# An antibody Fv against a Flavobacteriaceae STAS/SEC14 domain-containing protein

Target, the STAS/SEC14 domain-containing protein: MFQSLKNSPFYKEAFNQLSYSFGTFYLFPGFVVAEINEGVVFSWEDHGKTVTEDIGNLYDENGEGLIYITNRVHNYSVNPIGWLQFYKSKYKLKAYVIVTYSKKGYSNTLLEKLFMSANIYRFTALEKAIEWAKKECLVSTSN

Starting heavy and light chains, each numbered sequentially: VH: QVQLVQSGAEVKKPGSSVKVSCKASGGKLSLSSISWVRQAPGQGLEWMGGINPKRDKTNYAQKFQGRVTITADESTSTAYMELSSLRSEDTAVYYCARIVSSQFVLLFWGQGTLVTVSS VL: DIQMTQSPSSLSASVGDRVTITCRASQSINRNLNWYQQKPGKAPKLLIYAAHYLASGVPSRFSGSGSGTDFTLTISSLQPEDFATYYCQQFLNKPYTFGQGTKVEIK

This is the structural model for those sequences.
Amino acid sequence: MFQSLKNSPFYKEAFNQLSYSFGTFYLFPGFVVAEINEGVVFSWEDHGKTVTEDIGNLYDENGEGLIYITNRVHNYSVNPIGWLQFYKSKYKLKAYVIVTYSKKGYSNTLLEKLFMSANIYRFTALEKAIEWAKKECLVSTSN
Amino acid sequence: QVQLVQSGAEVKKPGSSVKVSCKASGGKLSLSSISWVRQAPGQGLEWMGGINPKRDKTNYAQKFQGRVTITADESTSTAYMELSSLRSEDTAVYYCARIVSSQFVLLFWGQGTLVTVSS
Amino acid sequence: DIQMTQSPSSLSASVGDRVTITCRASQSINRNLNWYQQKPGKAPKLLIYAAHYLASGVPSRFSGSGSGTDFTLTISSLQPEDFATYYCQQFLNKPYTFGQGTKVEIK
Repeated sequence: MFQSLKNSPFYKEAFNQLSYSFGTFYLFPGFVVAEINEGVVFSWEDHGKTVTEDIGNLYDENGEGLIYITNRVHNYSVNPIGWLQFYKSKYKLKAYVIVTYSKKGYSNTLLEKLFMSANIYRFTALEKAIEWAKKECLVSTSN
Repeated sequence: QVQLVQSGAEVKKPGSSVKVSCKASGGKLSLSSISWVRQAPGQGLEWMGGINPKRDKTNYAQKFQGRVTITADESTSTAYMELSSLRSEDTAVYYCARIVSSQFVLLFWGQGTLVTVSS
Repeated sequence: DIQMTQSPSSLSASVGDRVTITCRASQSINRNLNWYQQKPGKAPKLLIYAAHYLASGVPSRFSGSGSGTDFTLTISSLQPEDFATYYCQQFLNKPYTFGQGTKVEIK
């Protein structure tokens, strides 16, 4: 059973990967899987702005069609006010998906819910989160 | 339901310009990017460029840079492709297509506009 | 620009046959490849995206495989309505180039 994306069968399906000193972001058609390093305090100014701009440029959109999966294999925290700055900068998300493997990992997400405008989904297995995201991004040829 | 309806066929002389319109109806247009793809008679598909109105960005294939202008009018839900300095090899069916940028697919296509360039 | 080369350029097959169409990219594109079907006088229609995801509403006899530079579209049991030209398209880098097409004719 895998927890990290690099060790999963989905690794080969990413069309791109963004690697920073603070974490790695794997880019898929319709969704992103983020894995932030242990102990990081993720903030808009230090981390989120740069990542959001890079992802926005690669997808050529502001996130409305993108599902963001935070795969919390490591314990880190998010400055939740960062989501306010994200939305003020005209970015959006189709959905915010949280994959946690511990009670502490989930507890670290609670304050984000106060600032998140996208629907929030929780999973305890990365495979299930990715399978769900693929179904949500399924492209239909009929109107 | 999303539909893309293009302007009608045109016959043009070499050296002139053509402007093809693509009007979207149904769905939420503010969520859409538009690409332009052409197909010469008996030939394959060729991506020309596209516009993302929300990012105020236009991209052109290098082959058409300087001759093609792609614009959009969000108030009328209409995109435009203008091709200048027309040559006989520009005779083609020109399609607009709605790209789903997050998935990089040309999902909804217009009916196509035949542009014939002849003297 | 990334060049896409399809093989064969055309083929004829009987109803019920297994049909295989290949597409080769001039550089690795991972799984950044779409397949489209185009019938005469009609706009193309998406069949498969990201090399192997079947678009909703497309019959399950269609499948895609491959990664890197070599890709395959398979029709497991050819039907009369599958008479069409098939195009691959890379989406790794703009311009989003297409293969030259493969025309499938039903005997």

Nothing here is measured: every structure and every effect on binding is a model's prediction.

## Heavy CDR2 and the light-chain loops

Problem: Trial 1 changes heavy arginine 55 to threonine and light tyrosine 53 to histidine. The arginine salt-bridges target Asp60 and hydrogen-bonds to Asn57, Glu61 and Asn62; the tyrosine touches target Glu13 and Lys134. Is this a worse binder than the start?

Solution: Yes, it is predicted to bind far worse. No reliable pose emerges, so blaming the loss of the arginine's polar network remains a guess.

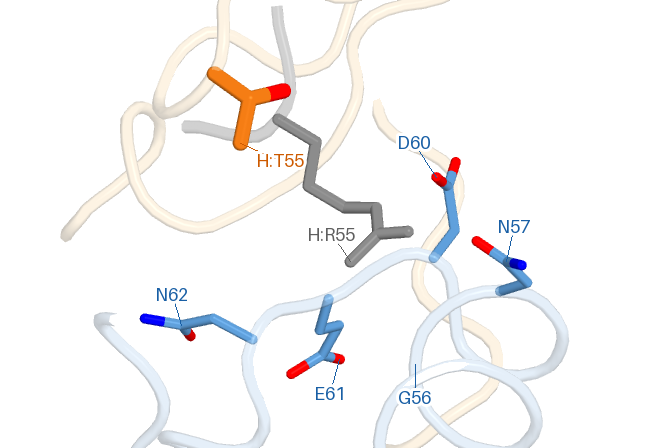
Heavy arginine 55 (gray, old) to threonine (orange, new), with target Asn57, Asp60 and Asn62 (blue). Throughout, dashed lines are the polar contacts of just the one model drawn; the discussion ignores those that don't recur across predictions.

Problem: Trial 2 changes heavy leucine 31 to isoleucine and light asparagine 30 to glycine. The leucine has no stable contact; the asparagine grazes target Phe15. Might this make a weaker binder?

Solution: Yes, a weaker one in the model. Neither new residue holds the target, and the contacts leave the decline unexplained.

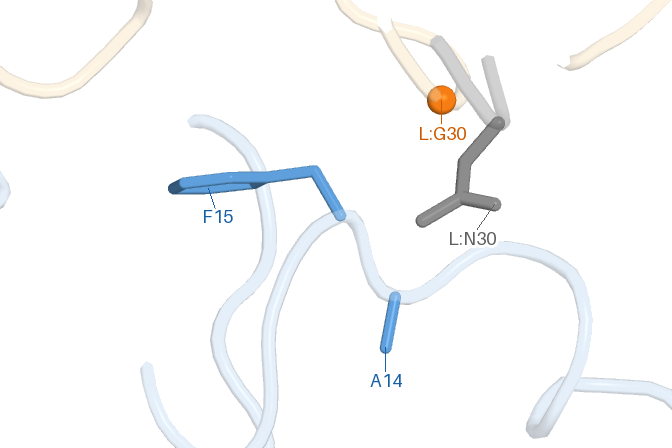
Light asparagine 30 to glycine, with target Ala14 and Phe15.

Problem: Trial 3 changes light arginine 31 to tyrosine and light alanine 55 to serine. The arginine rests against target Lys12 and Glu13; the alanine brushes target Val139 and Thr141. Does the design bind more or less avidly?

Solution: Less avidly, the prediction suggests. The serine bonds to the target's Val139 backbone, but the tyrosine only skims target Lys12 and Ala14, and hydrogen bonds disappear elsewhere. A positive side chain may better suit target Glu13.

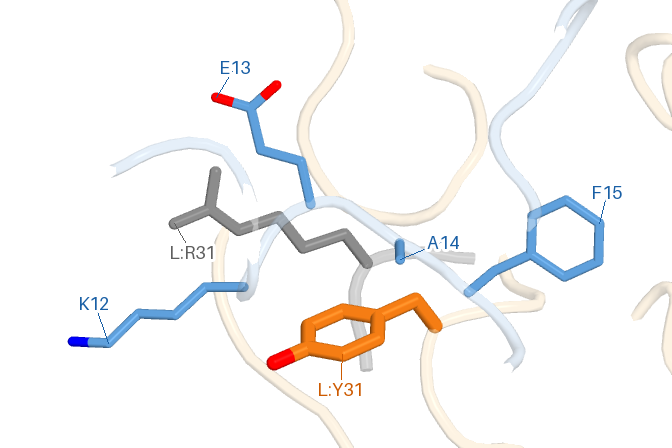
Light arginine 31 to tyrosine, with target Lys12 through Phe15.

Problem: Trial 4 changes light asparagine 32 to alanine. The asparagine lies against target Phe15. Is this a worse binder than the best design so far, still the start?

Solution: No, it is predicted to bind better, and the edit is kept. The alanine makes no lasting contact, while heavy Leu107 now meets target Thr141. Removing a polar amide from beside a hydrophobic ring may lower the cost of shedding water.

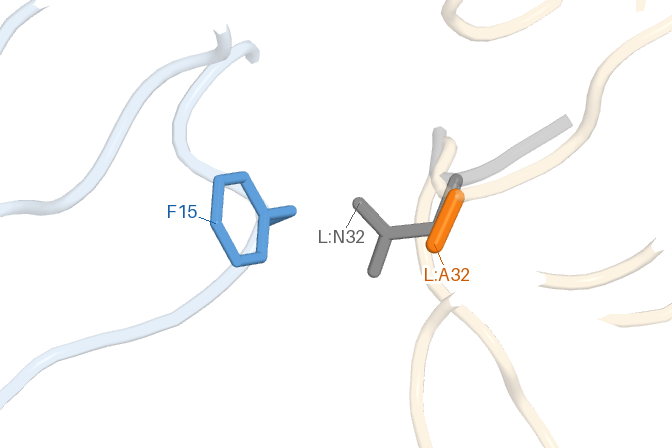
Light asparagine 32 to alanine, with target Phe15.

## Heavy CDR3 and the target's acidic loop

Problem: Trial 5 changes heavy serine 102 to threonine and light tyrosine 53 to lysine. The serine hydrogen-bonds to target Gly30, Glu61 and Gly65, the tyrosine to target Glu13. Would you expect a weaker binder?

Solution: Not weaker, just about equivalent in the model; neither edit is kept. The lysine loses contact, but the threonine retains the backbone bond to target Gly30, which may matter more than the bonds lost.

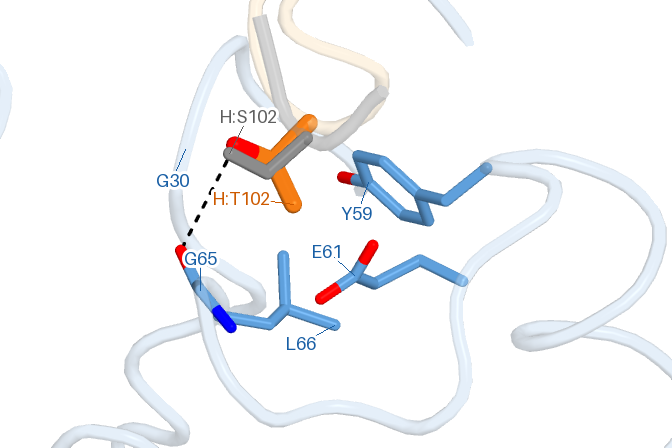
Heavy serine 102 to threonine, with target Gly30, Glu61, Gly65 and Leu66.

Problem: Trial 6 changes heavy phenylalanine 104 to methionine and light lysine 94 to aspartate. The ring nestles against target Phe15, Leu58 and Tyr59; the lysine salt-bridges target Asp60. Is binding more or less avid?

Solution: Less avid, as computed. The methionine reaches only target Tyr59 and Asp60, and the aspartate finds no partner. Both reduced hydrophobic packing and a charge reversal near an acid could contribute.

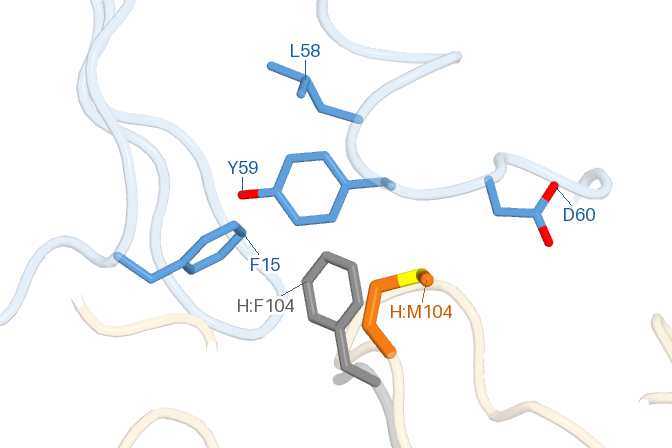
Heavy phenylalanine 104 to methionine, with target Phe15, Leu58, Tyr59 and Asp60.

Problem: Trial 7 changes heavy lysine 57 to tyrosine and light phenylalanine 91 to valine. The lysine hydrogen-bonds to target Asn57; the phenylalanine has no persistent target contact. Is this a worse binder than the best design so far?

Solution: Yes, far worse by prediction. The tyrosine merely brushes target Asp60, and the valine stays clear. The lost bond and charge may matter, or the phenylalanine may brace the binder's own loops.

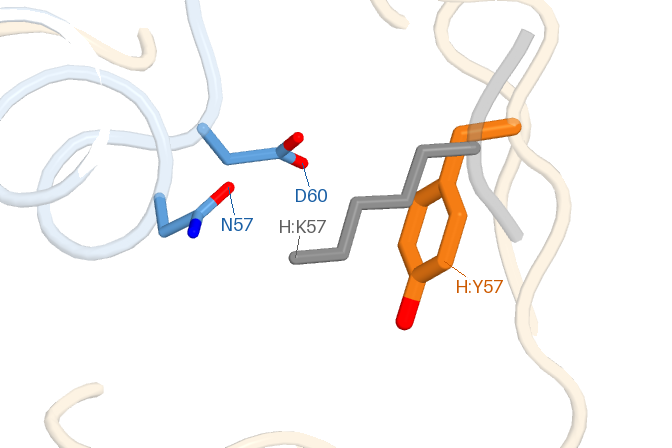
Heavy lysine 57 to tyrosine, with target Asn57 and Asp60.

Problem: Trial 8 changes heavy serine 33 to tyrosine and heavy serine 101 to histidine. The first grazes target Asp60; the second bonds to that residue's backbone and lies against target Glu61. Might these edits weaken the binder?

Solution: Yes, modelled binding is weaker. Both rings make only glancing contact, and the backbone bond is gone. Small side chains probably fit this loop more easily.

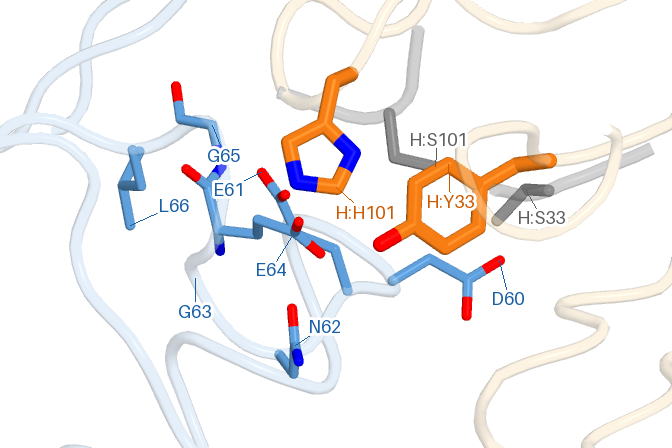
Heavy serine 101 to histidine and heavy serine 33 to tyrosine, with target Asp60 through Leu66.

## Around target Pro29 and Val139

Problem: Trial 9 changes heavy asparagine 52 to histidine and light tyrosine 49 to phenylalanine. The asparagine bonds to the target backbone at Asp60, the framework tyrosine at Val139. Does the design bind more or less avidly?

Solution: Less avidly, according to the model. The histidine scarcely reaches target Asp60, and the phenylalanine, lacking a hydroxyl, leans on target Pro29. Either lost hydrogen bond could be responsible.

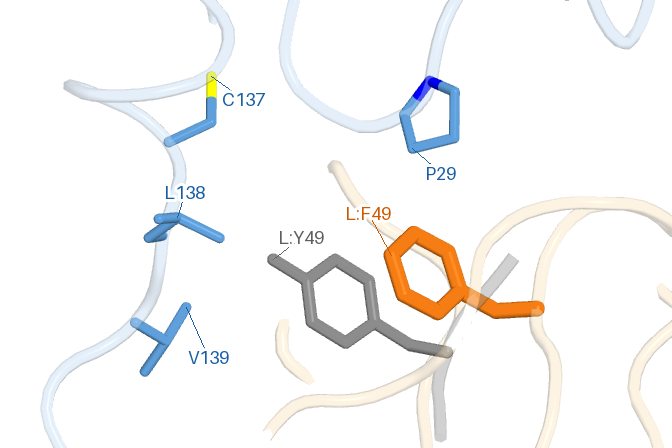
Light tyrosine 49 to phenylalanine, with target Pro29 and Val139.

Problem: Trial 10 changes heavy glutamine 103 to tryptophan. The glutamine touches target Pro29 and Val139 and bonds to the Cys137 backbone. Is the result a worse binder?

Solution: Yes, it is expected to bind worse. The tryptophan spreads onto target Gly30 and Leu138 but forfeits the hydrogen bond. Its bulk may displace its neighbours, since heavy Ser102 leaves target Leu66 and heavy Val105 leaves target Val139.

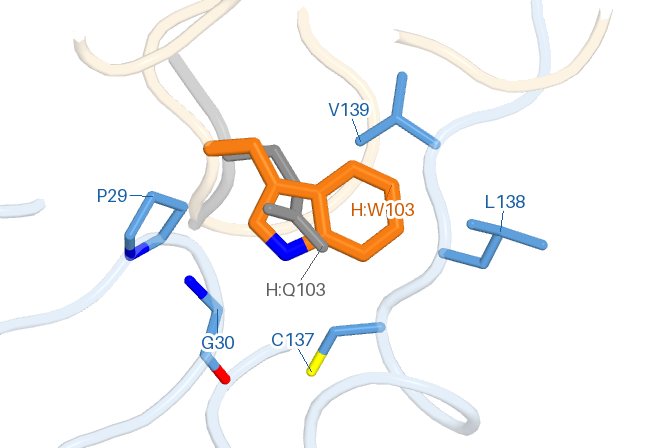
Heavy glutamine 103 to tryptophan, with target Pro29, Gly30 and Cys137 through Val139.

## From the acidic loop to target Phe15

Problem: Trial 11 changes heavy lysine 54 to serine and heavy isoleucine 99 to lysine. Heavy Lys54 sits near target Lys92; the isoleucine has no regular contact. Can you tell whether this makes a weaker binder?

Solution: Not weaker; predicted stronger, in fact, and both edits are kept. The serine brushes target Asn62 and Glu64, while heavy Lys99 salt-bridges target Asp60. Moving the positive charge plausibly trades repulsion for attraction, though neither edit is tested alone.

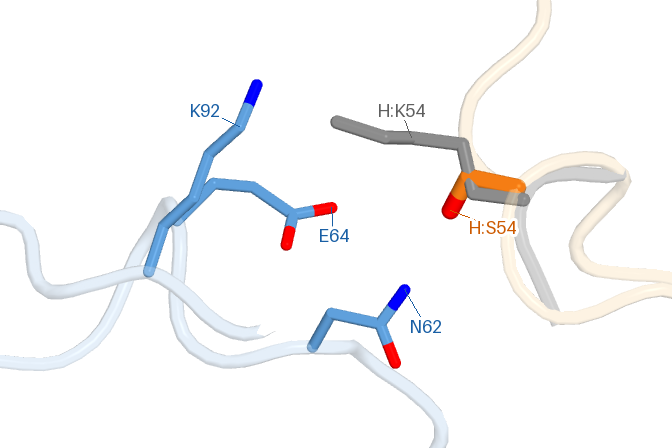
Heavy lysine 54 to serine, with target Asn62, Glu64 and Lys92.

Problem: Trial 12 changes heavy serine 54 to glycine and heavy phenylalanine 104 to aspartate. The serine skims target Asn62 and Glu64; the ring still meets target Phe15, Leu58 and Tyr59. Is binding more or less avid?

Solution: Far less avid, the model indicates. The glycine's backbone bonds to target Asn62, but the aspartate keeps only target Tyr59. An acid on a hydrophobic patch beside an acidic loop is likely costly, though the glycine may contribute.

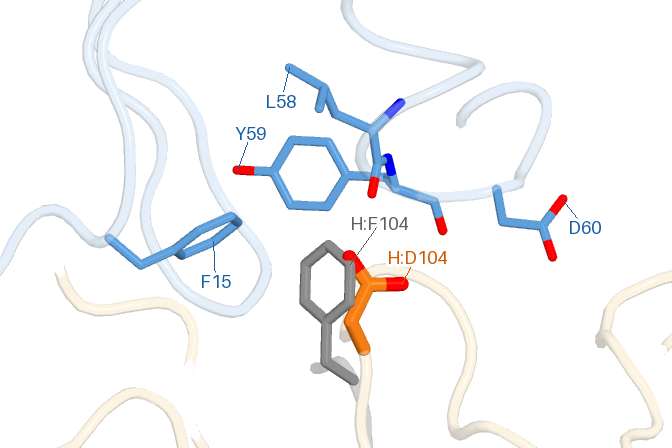
Heavy phenylalanine 104 to aspartate, with target Phe15, Leu58, Tyr59 and Asp60.

Problem: Trial 13 changes heavy serine 102 to glycine and heavy glutamine 103 to isoleucine. The serine contacts target Gly30, Gly65 and Leu66; the glutamine, target Pro29, Cys137 and Val139. Is this a worse binder than the best design so far?

Solution: No, its computed binding is better, and both edits are kept. The pose shifts: the isoleucine spans target Phe15, Pro29 and Val139, and the glycine's backbone bonds to target Gly30 and Glu61. Heavy Ser33, Asn52 and Arg55 gain bonds to target Asp60, while heavy Lys99 loses its bridge there and heavy Phe104 leaves target Phe15. Perhaps glycine's flexibility lets the isoleucine settle among nonpolar partners.

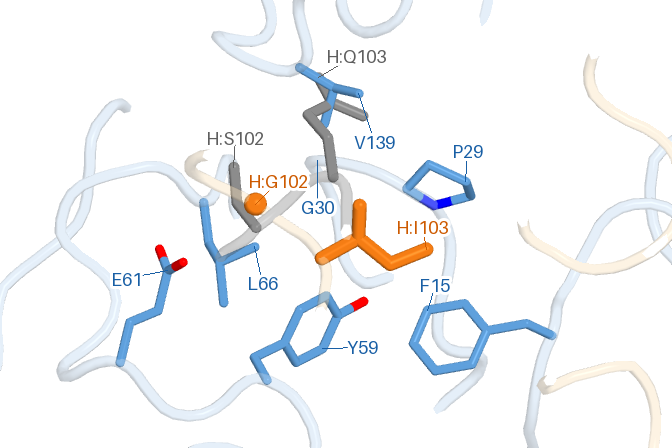
Heavy serine 102 to glycine and heavy glutamine 103 to isoleucine, with target Phe15, Pro29, Gly30, Glu61 and Val139.

Problem: Trial 14 changes heavy serine 33 to threonine and light phenylalanine 91 to leucine. The serine now bonds to target Asp60, and the ring rests on target Phe15. Might this make a weaker binder?

Solution: Yes, a far weaker one by prediction. The threonine bonds to both side chain and backbone of target Asp60, but the leucine and heavy Ile103 both lose target Phe15. Together with trial 7, this suggests the ring matters, although neither trial isolates it.

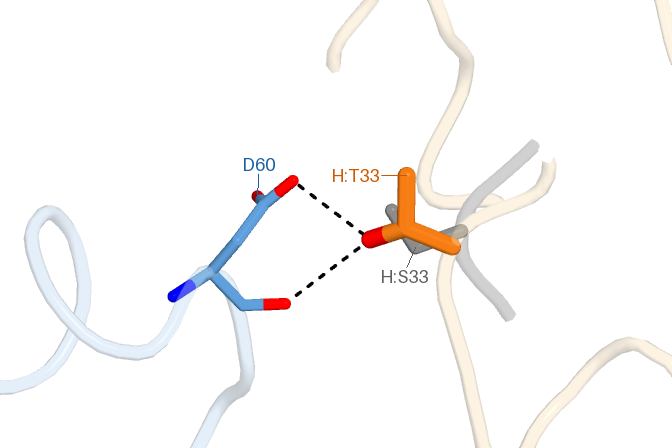
Heavy serine 33 to threonine, with target Asp60.

## The whole interface

The overall best design comes from trial 13 and is predicted to bind far better than the start, with a confidently modelled interface. It carries light Ala32 and heavy Ser54, Lys99, Gly102 and Ile103.

Its sequences: VH: QVQLVQSGAEVKKPGSSVKVSCKASGGKLSLSSISWVRQAPGQGLEWMGGINPSRDKTNYAQKFQGRVTITADESTSTAYMELSSLRSEDTAVYYCARKVSGIFVLLFWGQGTLVTVSS VL: DIQMTQSPSSLSASVGDRVTITCRASQSINRALNWYQQKPGKAPKLLIYAAHYLASGVPSRFSGSGSGTDFTLTISSLQPEDFATYYCQQFLNKPYTFGQGTKVEIK

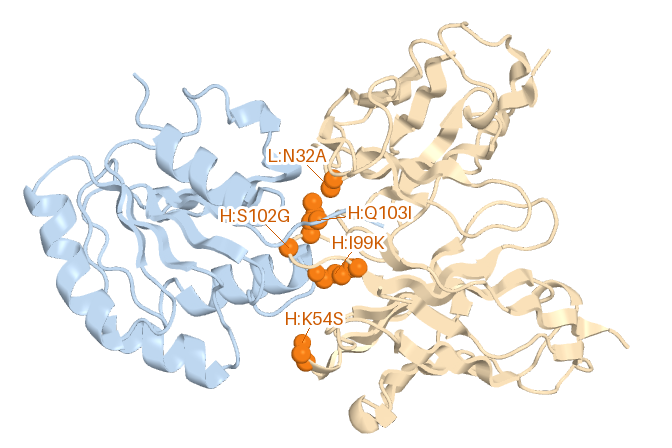
The final complex, with the target pale blue, the binder pale orange and side chains that differ from the start as orange spheres.

What does this target want? Around its acidic loop, the predictions favor positive charges and compact hydrogen-bond donors. Heavy Arg55, Ser33 and Asn52 hold target Asp60, heavy Lys99 now pairs with target Glu61, and heavy Gly102 contributes through its backbone.

Across target Phe15, Pro29 and Val139, they favor fitted hydrophobic side chains, namely heavy Ile103 and light Phe91 and Tyr49, with a small alanine at light 32. At the edges, light Arg31 bonds to the target backbone at Lys12 and Ala14, and light Ser56 to target Thr141 and Ser142.

With the caution that most edits come in pairs, the predictions argue against bulky rings at heavy 33, 101 or 103, a positive charge facing target Lys92, acids at heavy 104 or light 94, and giving up the phenylalanine at heavy 104 or light 91.